# Designing a minibinder against an ester cyclase

Our target is an ester cyclase from Actinomycetota: MSDYKALVQEMFRAIAAGGDVDAAVDRYLAEDFVEHEEIPGMDNTRDTPRQLFTMMQTAISDFHVDVHDLIQEGDKVVARVSFVGTHTDEFMGIPARGNPVSINAIDVLQFRGDQCVAHWGVMDMADALAQMGAGPPA

We begin with this 70-residue helical minibinder: SFERLMKDFIKESKEVVKEAKEAGGTPEAKKKAKEKLEELLRYVFKQTNRFQGRDPAWVYLFAMKDVADL

Folding the sequences together gives this model.
């Protein structure tokens, strides 16, 4: 019936470098959106993705999302992606060293009409720290 | 247990940030805080597998951000 894979691609394109993250969140995430990825220090609302993508977009030049796989079943899409670019500005207290970054993630997104109402996922942040030259090697 | 490890790490990380703030958030206090946070993270990573390391990475990042914002 609905092709939610196309919406997922639109959402990831909307947050790439030059995009308006606030507008993307307002357009693609429902007001009752629930973030199920447990990130210490963040809440379970659409403010979490707003915050994360704003920080990534600010700290990573040419920030974009490489979509490797999209699998739809019913009202859910599973996306295998990488958040990609060059670390050129401070990220959460980590100084930029100009390193390329590619943060692997698996996302599950649930849709109601044109909007995402829920997200589950994991990001390989330990590897991301290593790529930025911070913390112990992965 | 991993739950206990994470509770201790969160508590210790907050204490490190608090100490830097009480020392006036000077460049030297911030540098010491960042070094302590890295040591805590290194210890936690040795106690966890790679999959478990995502939560400690986020705790570390938010503590580092709090230090940078002092």
């Amino acid at each position: 019936m609905s092709d939610y894979k196309a919406l997922v691609q639109e959402m990831f394109r909307a947050i790439a470098a030059g995009g308006d993250v606030d507008a993307a969140v307002d357009r693609y995430l429902a007001e009752d959106f629930v973030e199920h990825e447990e990130i210490p220090g963040m809440d379970n609302t659409r403010d979490t993705p707003r915050q994360l993508f704003t920080m990534m977009q600010t700290a990573i030049s040419d920030f974009h999302v490489d979509v490797h796989d999209l699998i739809q079943e019913g009202d859910k899409v599973v996306a295998r992606v990488s958040f990609v670019g060059t670390h050129t500005d401070e990220f959460m207290g980590i100084p930029a060293r100009g390193n390329p970054v590619s943060i692997n993630a698996i996302d599950v997104l649930q849709f109601r009409g044109d909007q995402c109402v829920a997200h589950w996922g994991v990001m390989d942040m330990a590897d991301a720290l290593a790529q930025m030259g911070a913390g112990p090697p992965a | 247990s991993f739950e206990r490890l994470m509770k201790d790490f969160i508590k210790e990380s907050k204490e490190v940030v608090k100490e830097a703030k009480e020392a006036g958030g000077t460049p030297e206090a911030k540098k010491k805080a960042k070094e302590k946070l890295e040591e805590l993270l290194r210890y936690v990573f040795k106690q966890t597998n790679r999959f478990q390391g995502r939560d400690p990475a986020w705790v570390y990042l938010f503590a580092m951000k709090d230090v940078a914002d002092l």

The site is made largely of target loops, around P40, from E90 to I94 and from G133 to A138, together with a helical stretch bearing M125, A126 and L129. The binder lays its third helix across this mostly nonpolar surface, while its second helix meets target P136. Every structure and outcome here is computed, and none has been measured in the laboratory.

Each variant is built on the current lead, our best design so far, and compared with it. All swaps are in the binder.

## The second helix and the nonpolar patch

We start with E12K and R42D, which together are predicted to diminish binding. In the lead, binder E12 has no lasting contact with the target, while R42 rests against target P136. A short aspartate may not reach that proline, but the variant has no reliable pose in which to check.

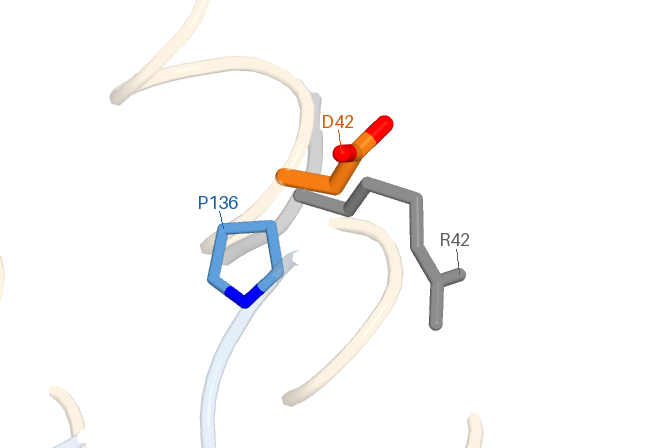
R42D beside target P136, with the old side chain in gray, the new one in orange and target residues in blue. Only one of the repeated predictions is pictured each time, with dashes for its possible hydrogen bonds; some don't hold up in repeat predictions, and the text doesn't count them.

With E38Y, R54E, L61Y and A68V, computed binding goes down. Binder E38 and A68 only graze the target, and R54 leans on target V122. Binder L61 nestles among target F91, M92, I94 and L129, a greasy pocket that may resent tyrosine's bulk and hydroxyl. The new contacts are uncertain, so no single swap can be blamed.

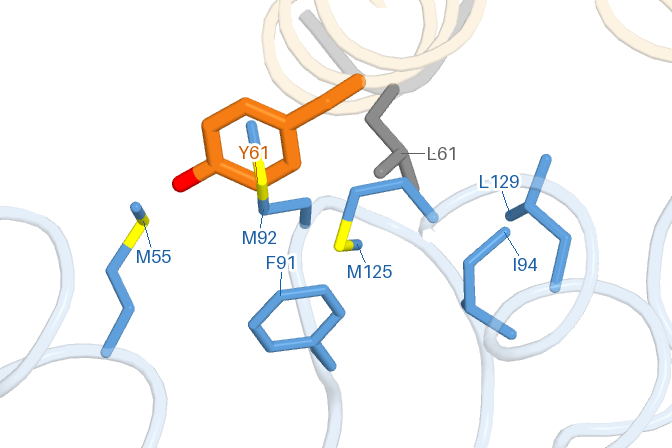
L61Y, laid onto the lead's pose, among target M55, F91, M92, I94, M125 and L129.

Next come R50S, W58R, L61A and F62A, and the variant is expected to be a weaker binder. Consider what the original side chains do. R50 forms salt bridges with target D124 and D127, W58 lies against target I39, P40, L52, M92 and M125, and F62 covers target M42 and M92. Stripping these away, along with L61, plausibly explains why no convincing complex emerges.

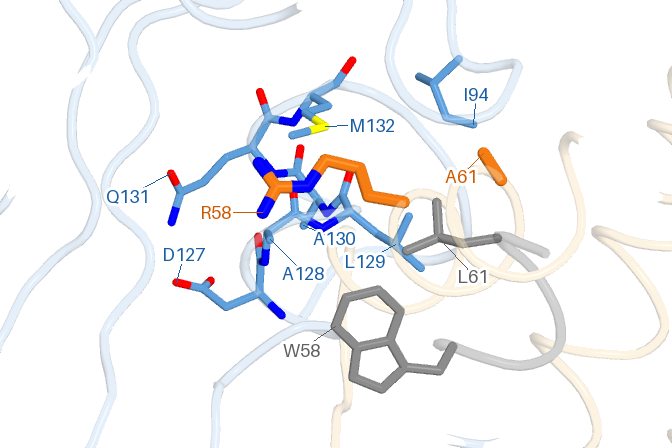
W58R and L61A, laid onto the lead's pose, with target I94 and D127 through M132.

The modelled interaction gets weaker with R54K, D55P, Y60F and K65R. In the lead, binder D55 touches target P40, Y60 touches target L129, and K65 makes a backbone-to-backbone hydrogen bond with target M92. Most of these swaps are conservative, though proline could disturb the third helix. With the pose unresolved, that stays a guess.

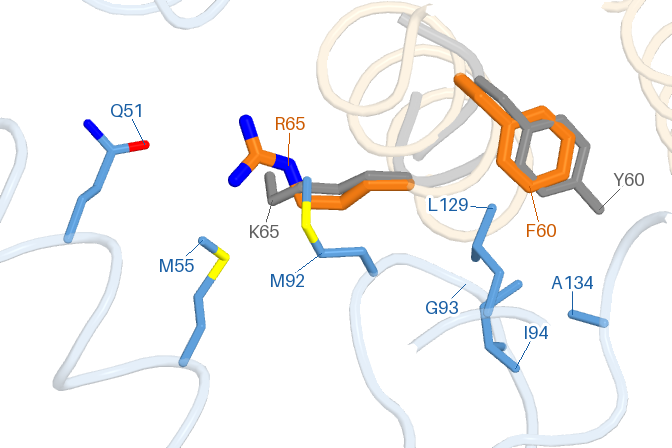
K65R and Y60F, laid onto the lead's pose, near target M92, G93, I94, L129 and A134.

Pairing K34S with R54Y is expected to hurt. Binder K34 only brushes target G93, and R54 trades its flexible, charged chain beside target V122 for a rigid ring. Both swaps remove positive charge near a site with several acidic residues, which might matter, but the variant cannot be placed reliably.

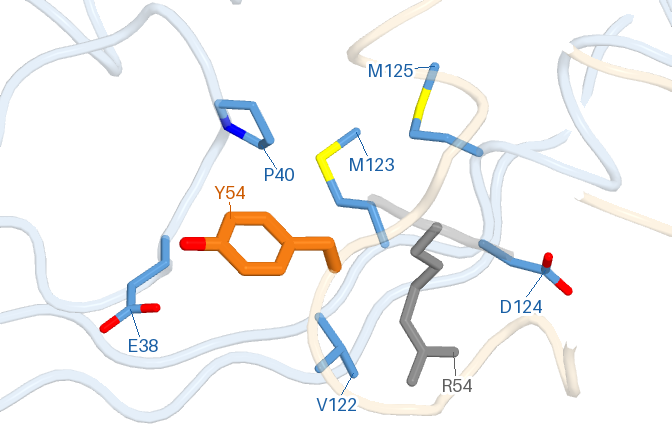
R54Y, laid onto the lead's pose, near target E38, P40 and V122 through M125.

What about R42T, G53H, R54M and L61I? Computed binding falls, and the pose is uncertain. A histidine now stands where binder G53 skims target A126, and the side chains facing target P136 and V122 change. Isoleucine branches closer to the backbone than leucine and may fit the pocket at target F91 less well, though we cannot separate these effects.

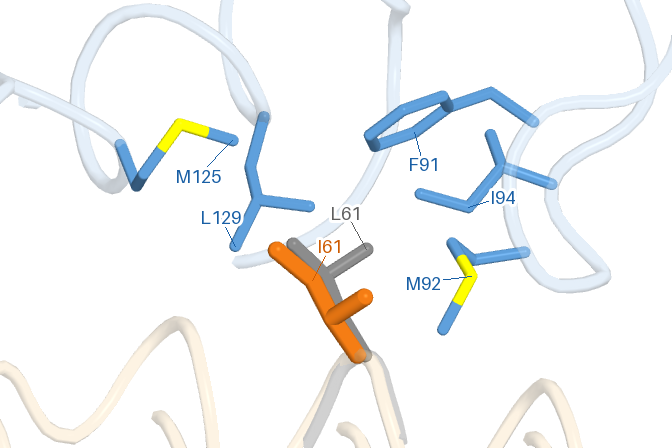
L61I among target F91, M92, I94, M125 and L129.

## Along the target's loops

L41P with K65R is predicted to diminish binding sharply. Binder L41 sits within the second helix, against target P136, and K65 lies on target M92. Proline cannot donate the backbone hydrogen bond a helix needs, so it is the likelier culprit, although no trustworthy pose is available to show this.

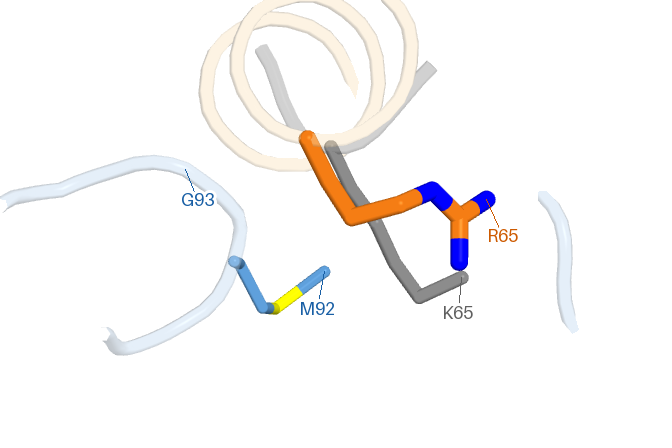
K65R, laid onto the lead's pose, beside target M92 and G93.

Now take L41Y with A68S. Computed binding goes up a great deal, and this variant becomes the current lead. Tyrosine keeps the contact with target P136 and extends to L129, as a long, flat ring can. Where alanine scarcely reached target E90, serine hydrogen-bonds to it. Elsewhere, binder K34 and Y60 gain hydrogen bonds to the target backbone at G93 and A134 respectively, and Y60 meets target I94. Binder R54 leaves target V122, and A57 leaves target L129. Either swap, or both, could drive the gain.

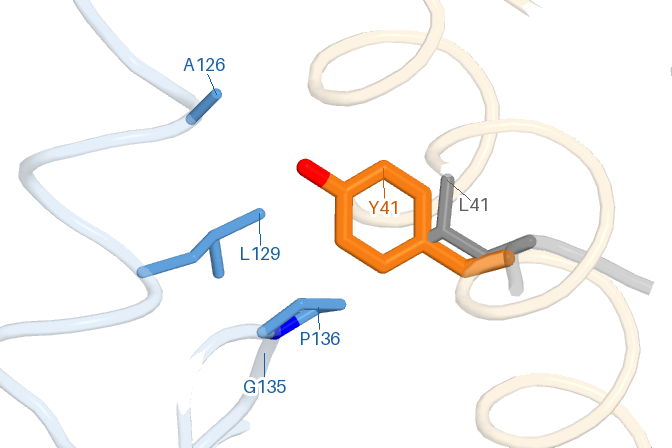
L41Y with target A126, L129, G135 and P136.

On this new lead, L61F and F62E are expected to make a much weaker binder. Binder F62 lies against target I39, P40, M42 and M92, an unwelcoming place for a charge, while a ring at 61 may crowd the neighboring pocket. Both readings are inferences, since the variant finds no dependable pose.

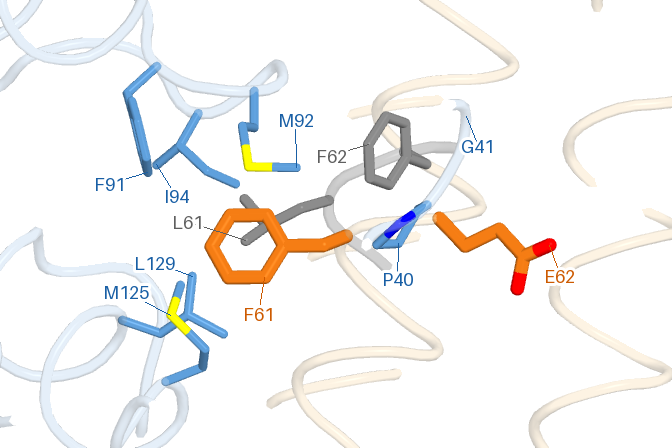
L61F and F62E with target P40, G41, F91, M92, I94, M125 and L129.

The combination F45T, R50L, A57N and S68Q makes the modelled interaction far weaker and leaves the pose in doubt. Threonine replaces a ring lying on target A126 and P136, and leucine cannot keep the salt bridge to target D124. Asparagine puts a polar group where alanine fits against target M125 and A126, and glutamine replaces the serine bonded to target E90. Any of these could contribute.

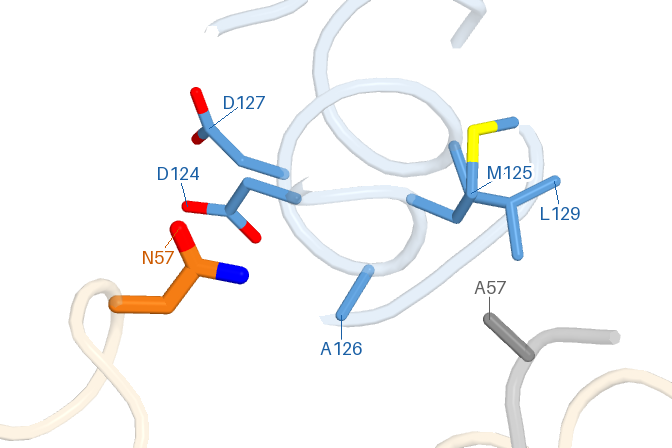
A57N, laid onto the lead's pose, with target D124 through D127 and L129.

## The helical scaffold and the rim

I10K, S13A, G53A and K65S are predicted to boost binding, and we carry them all forward. Binder positions 10 and 13 have no steady hold on the target, and A53 only brushes target A126. S65 loses lysine's contact with target M55 but keeps the hydrogen bond to M92, which needs only the backbone. Meanwhile binder K34 gains a salt bridge with target E90, and F62 reaches target G41. The new alanines may also steady their helices.

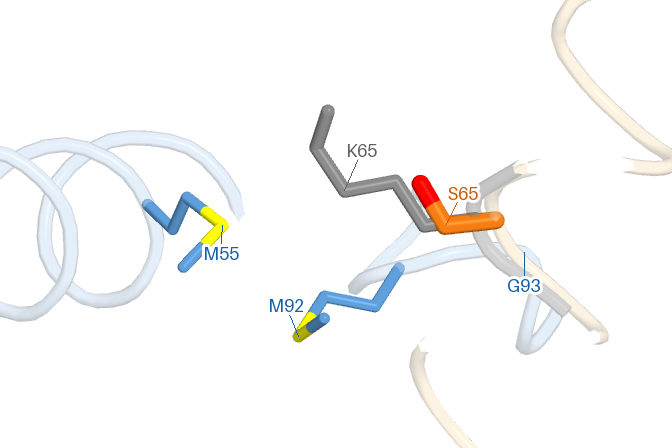
K65S beside target M55, M92 and G93.

With V16I and P56L, the modelled interaction gets much stronger, giving us a new lead. Neither position has a lasting target contact, before or after. Yet binder K34, E38 and R42 now settle against target G93, A134 and G135, respectively. The effect looks indirect, perhaps through better internal packing or a more regular helix once the proline is gone.

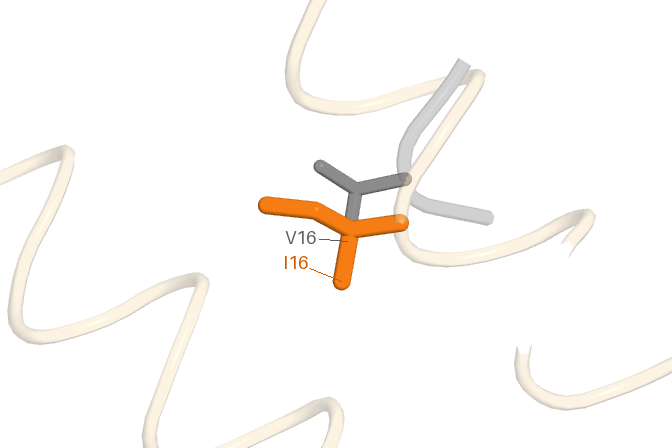
V16I, with no target residue close enough to be drawn.

Enlarging two nonpolar side chains, with V59L and M64F, is expected to hurt. Binder 59 still touches target P40, and 64 still touches target G93 and I94, so the extra bulk finds no new partners. Binder K34, however, loses its salt bridge to target E90 and its packing on G93, and binder E38 leaves target A134. The larger residues may nudge the second helix away.

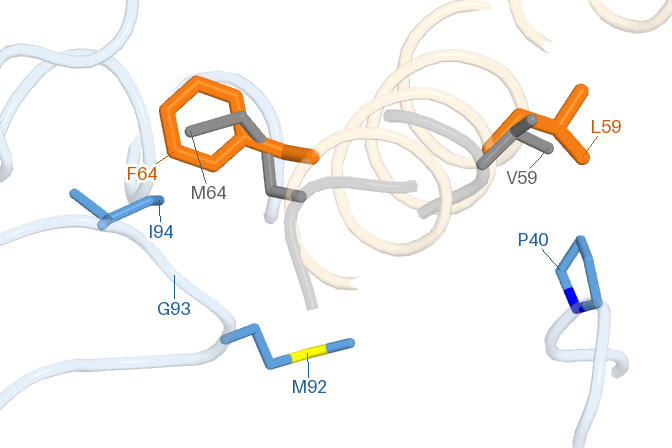
M64F and V59L with target P40, M92, G93 and I94.

## Around the P136 loop

Computed binding drops steeply with K32E and F45L. Binder 32 stays clear of the target, and leucine at 45 still touches target P136. But binder Y41 loses that proline, binder E38 loses target A134, and R50 loses target A138. New hydrogen bonds from binder R42 to the target backbone at G133 and G135 apparently do not compensate. The phenyl ring may help position this loop, though the charge reversal could matter too.

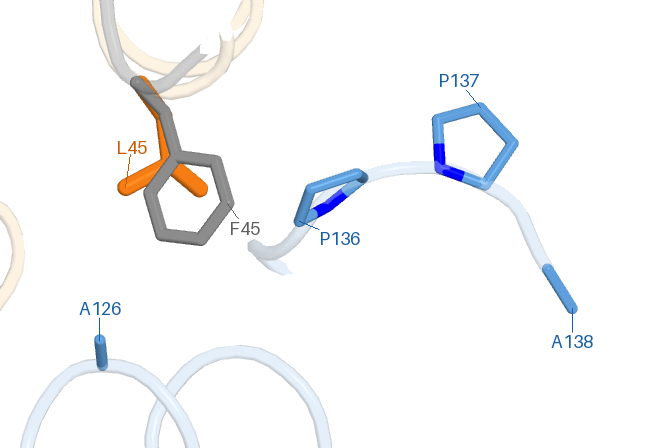
F45L with target A126, P136, P137 and A138.

E38Q with A53E is expected to give a weaker binder. Glutamine adds a hydrogen bond to the backbone of target A134 and a contact with G135. Glutamate at 53 presses on target A126, but brings its negative charge near target D124, and that repulsion may outweigh the gains. Binder R42, R50 and Y60 also lose touch with target G135, A138 and I94, respectively.

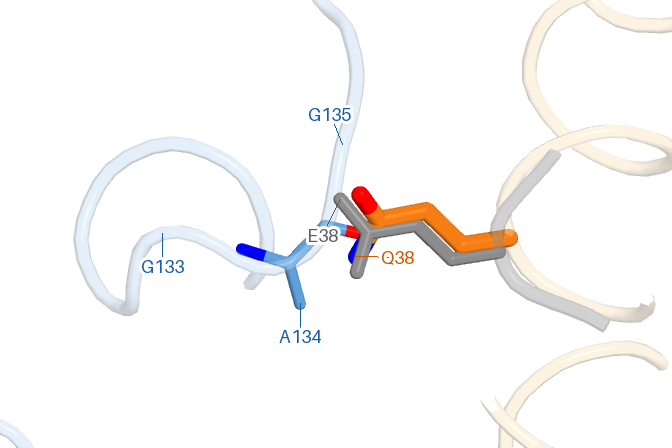
E38Q beside target G133, A134 and G135.

## The face of the third helix

F45W, D55F, L61F and S68L are predicted to diminish binding greatly. Every swap adds bulk: against target P136, near target E38 and P40, in the pocket at target F91, and beside target E90, where leucine cannot hydrogen-bond. Crowding is a reasonable suspicion, but the model offers no secure pose.

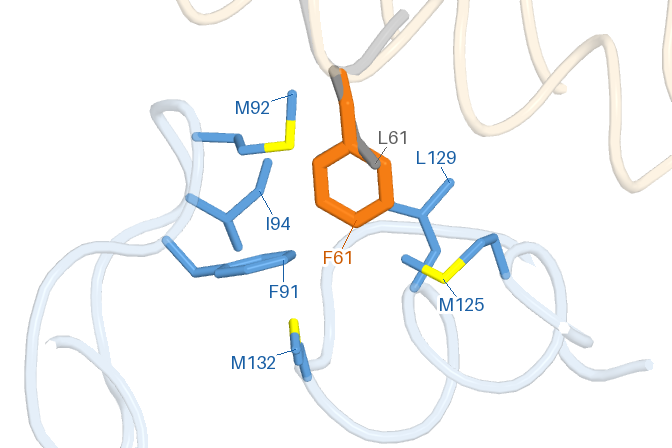
L61F among target F91, M92, I94, M125, L129 and M132.

For Y60W with M64V, the modelled interaction gets far weaker. Tryptophan still lies on target I94 and L129 and touches A134, but tyrosine's hydrogen bond to the A134 backbone is gone. The shorter valine keeps target G93 and loses I94. Binder E38 gains a hydrogen bond to the backbone of target G135 but leaves A134, while K34 and Y41 lose packing on target G93 and L129. Hydroxyl and reach both seem to count here.

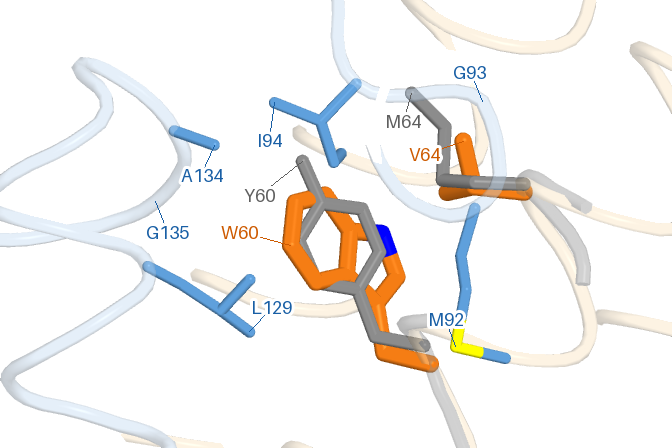
Y60W and M64V with target M92, G93, I94, L129, A134 and G135.

With R50N, A53S, L61M and S68E, computed binding goes down a long way. Asparagine gives up arginine's hold on target D124 and A138, while serine at 53 still only grazes target A126. Methionine at 61 gains target M125 but loses I94. Glutamate at 68 replaces the hydrogen bond to target E90 with a like charge, and binder K34 loses its salt bridge there. Poorer charge pairing at both ends of the site is a likely cause.

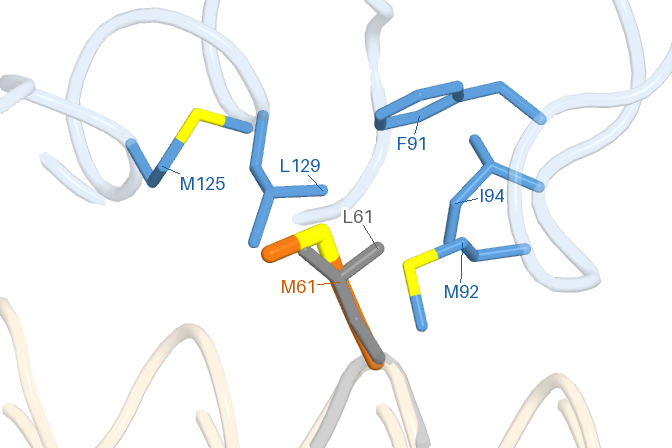
L61M among target F91, M92, I94, M125 and L129.

## What this target wants

The best design carries L41Y, A68S, I10K, S13A, G53A, K65S, V16I and P56L. It has a confidently modelled interface and is predicted to bind far better than the start.

Its sequence is: SFERLMKDFKKEAKEIVKEAKEAGGTPEAKKKAKEKLEELYRYVFKQTNRFQARDLAWVYLFAMSDVSDL

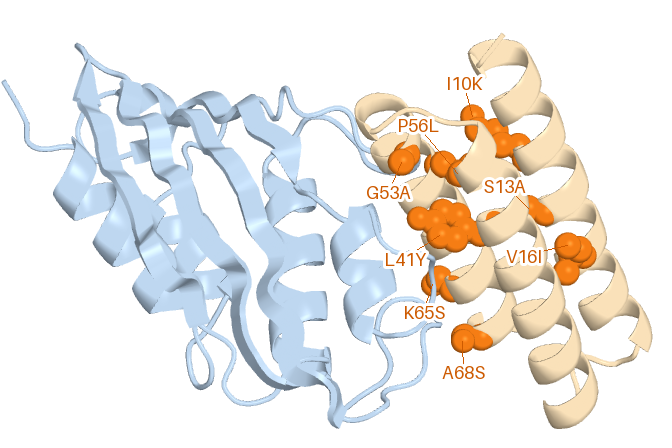
The final complex, with the target in pale blue, the binder in pale orange and the side chains changed from the start as orange spheres.

Because swaps always came in groups, these lessons are inferences. The predictions favor a nonpolar center on the binder's third helix: aromatic W58 and F62 against target P40 and M92, L61 in the pocket of target F91, M92, I94 and L129, and modestly sized A57, V59 and M64 around them. Binder Y60 combines a ring for packing with a hydroxyl for the target's A134 backbone. On the second helix, aromatic Y41 and F45 and the long chain of R42 suit target P136.

At the edges, the predictions favor partners for the target's acids: binder R50 for target D124, and binder K34 and S68 for target E90. A small serine suffices at binder 65, where the backbone makes the hydrogen bond, and positions away from the target, such as 16 and 56, deserve attention too.

The predictions argue against acidic residues at binder 53 and 68, charges in the nonpolar center, prolines within the helices, and added bulk that finds no new partner.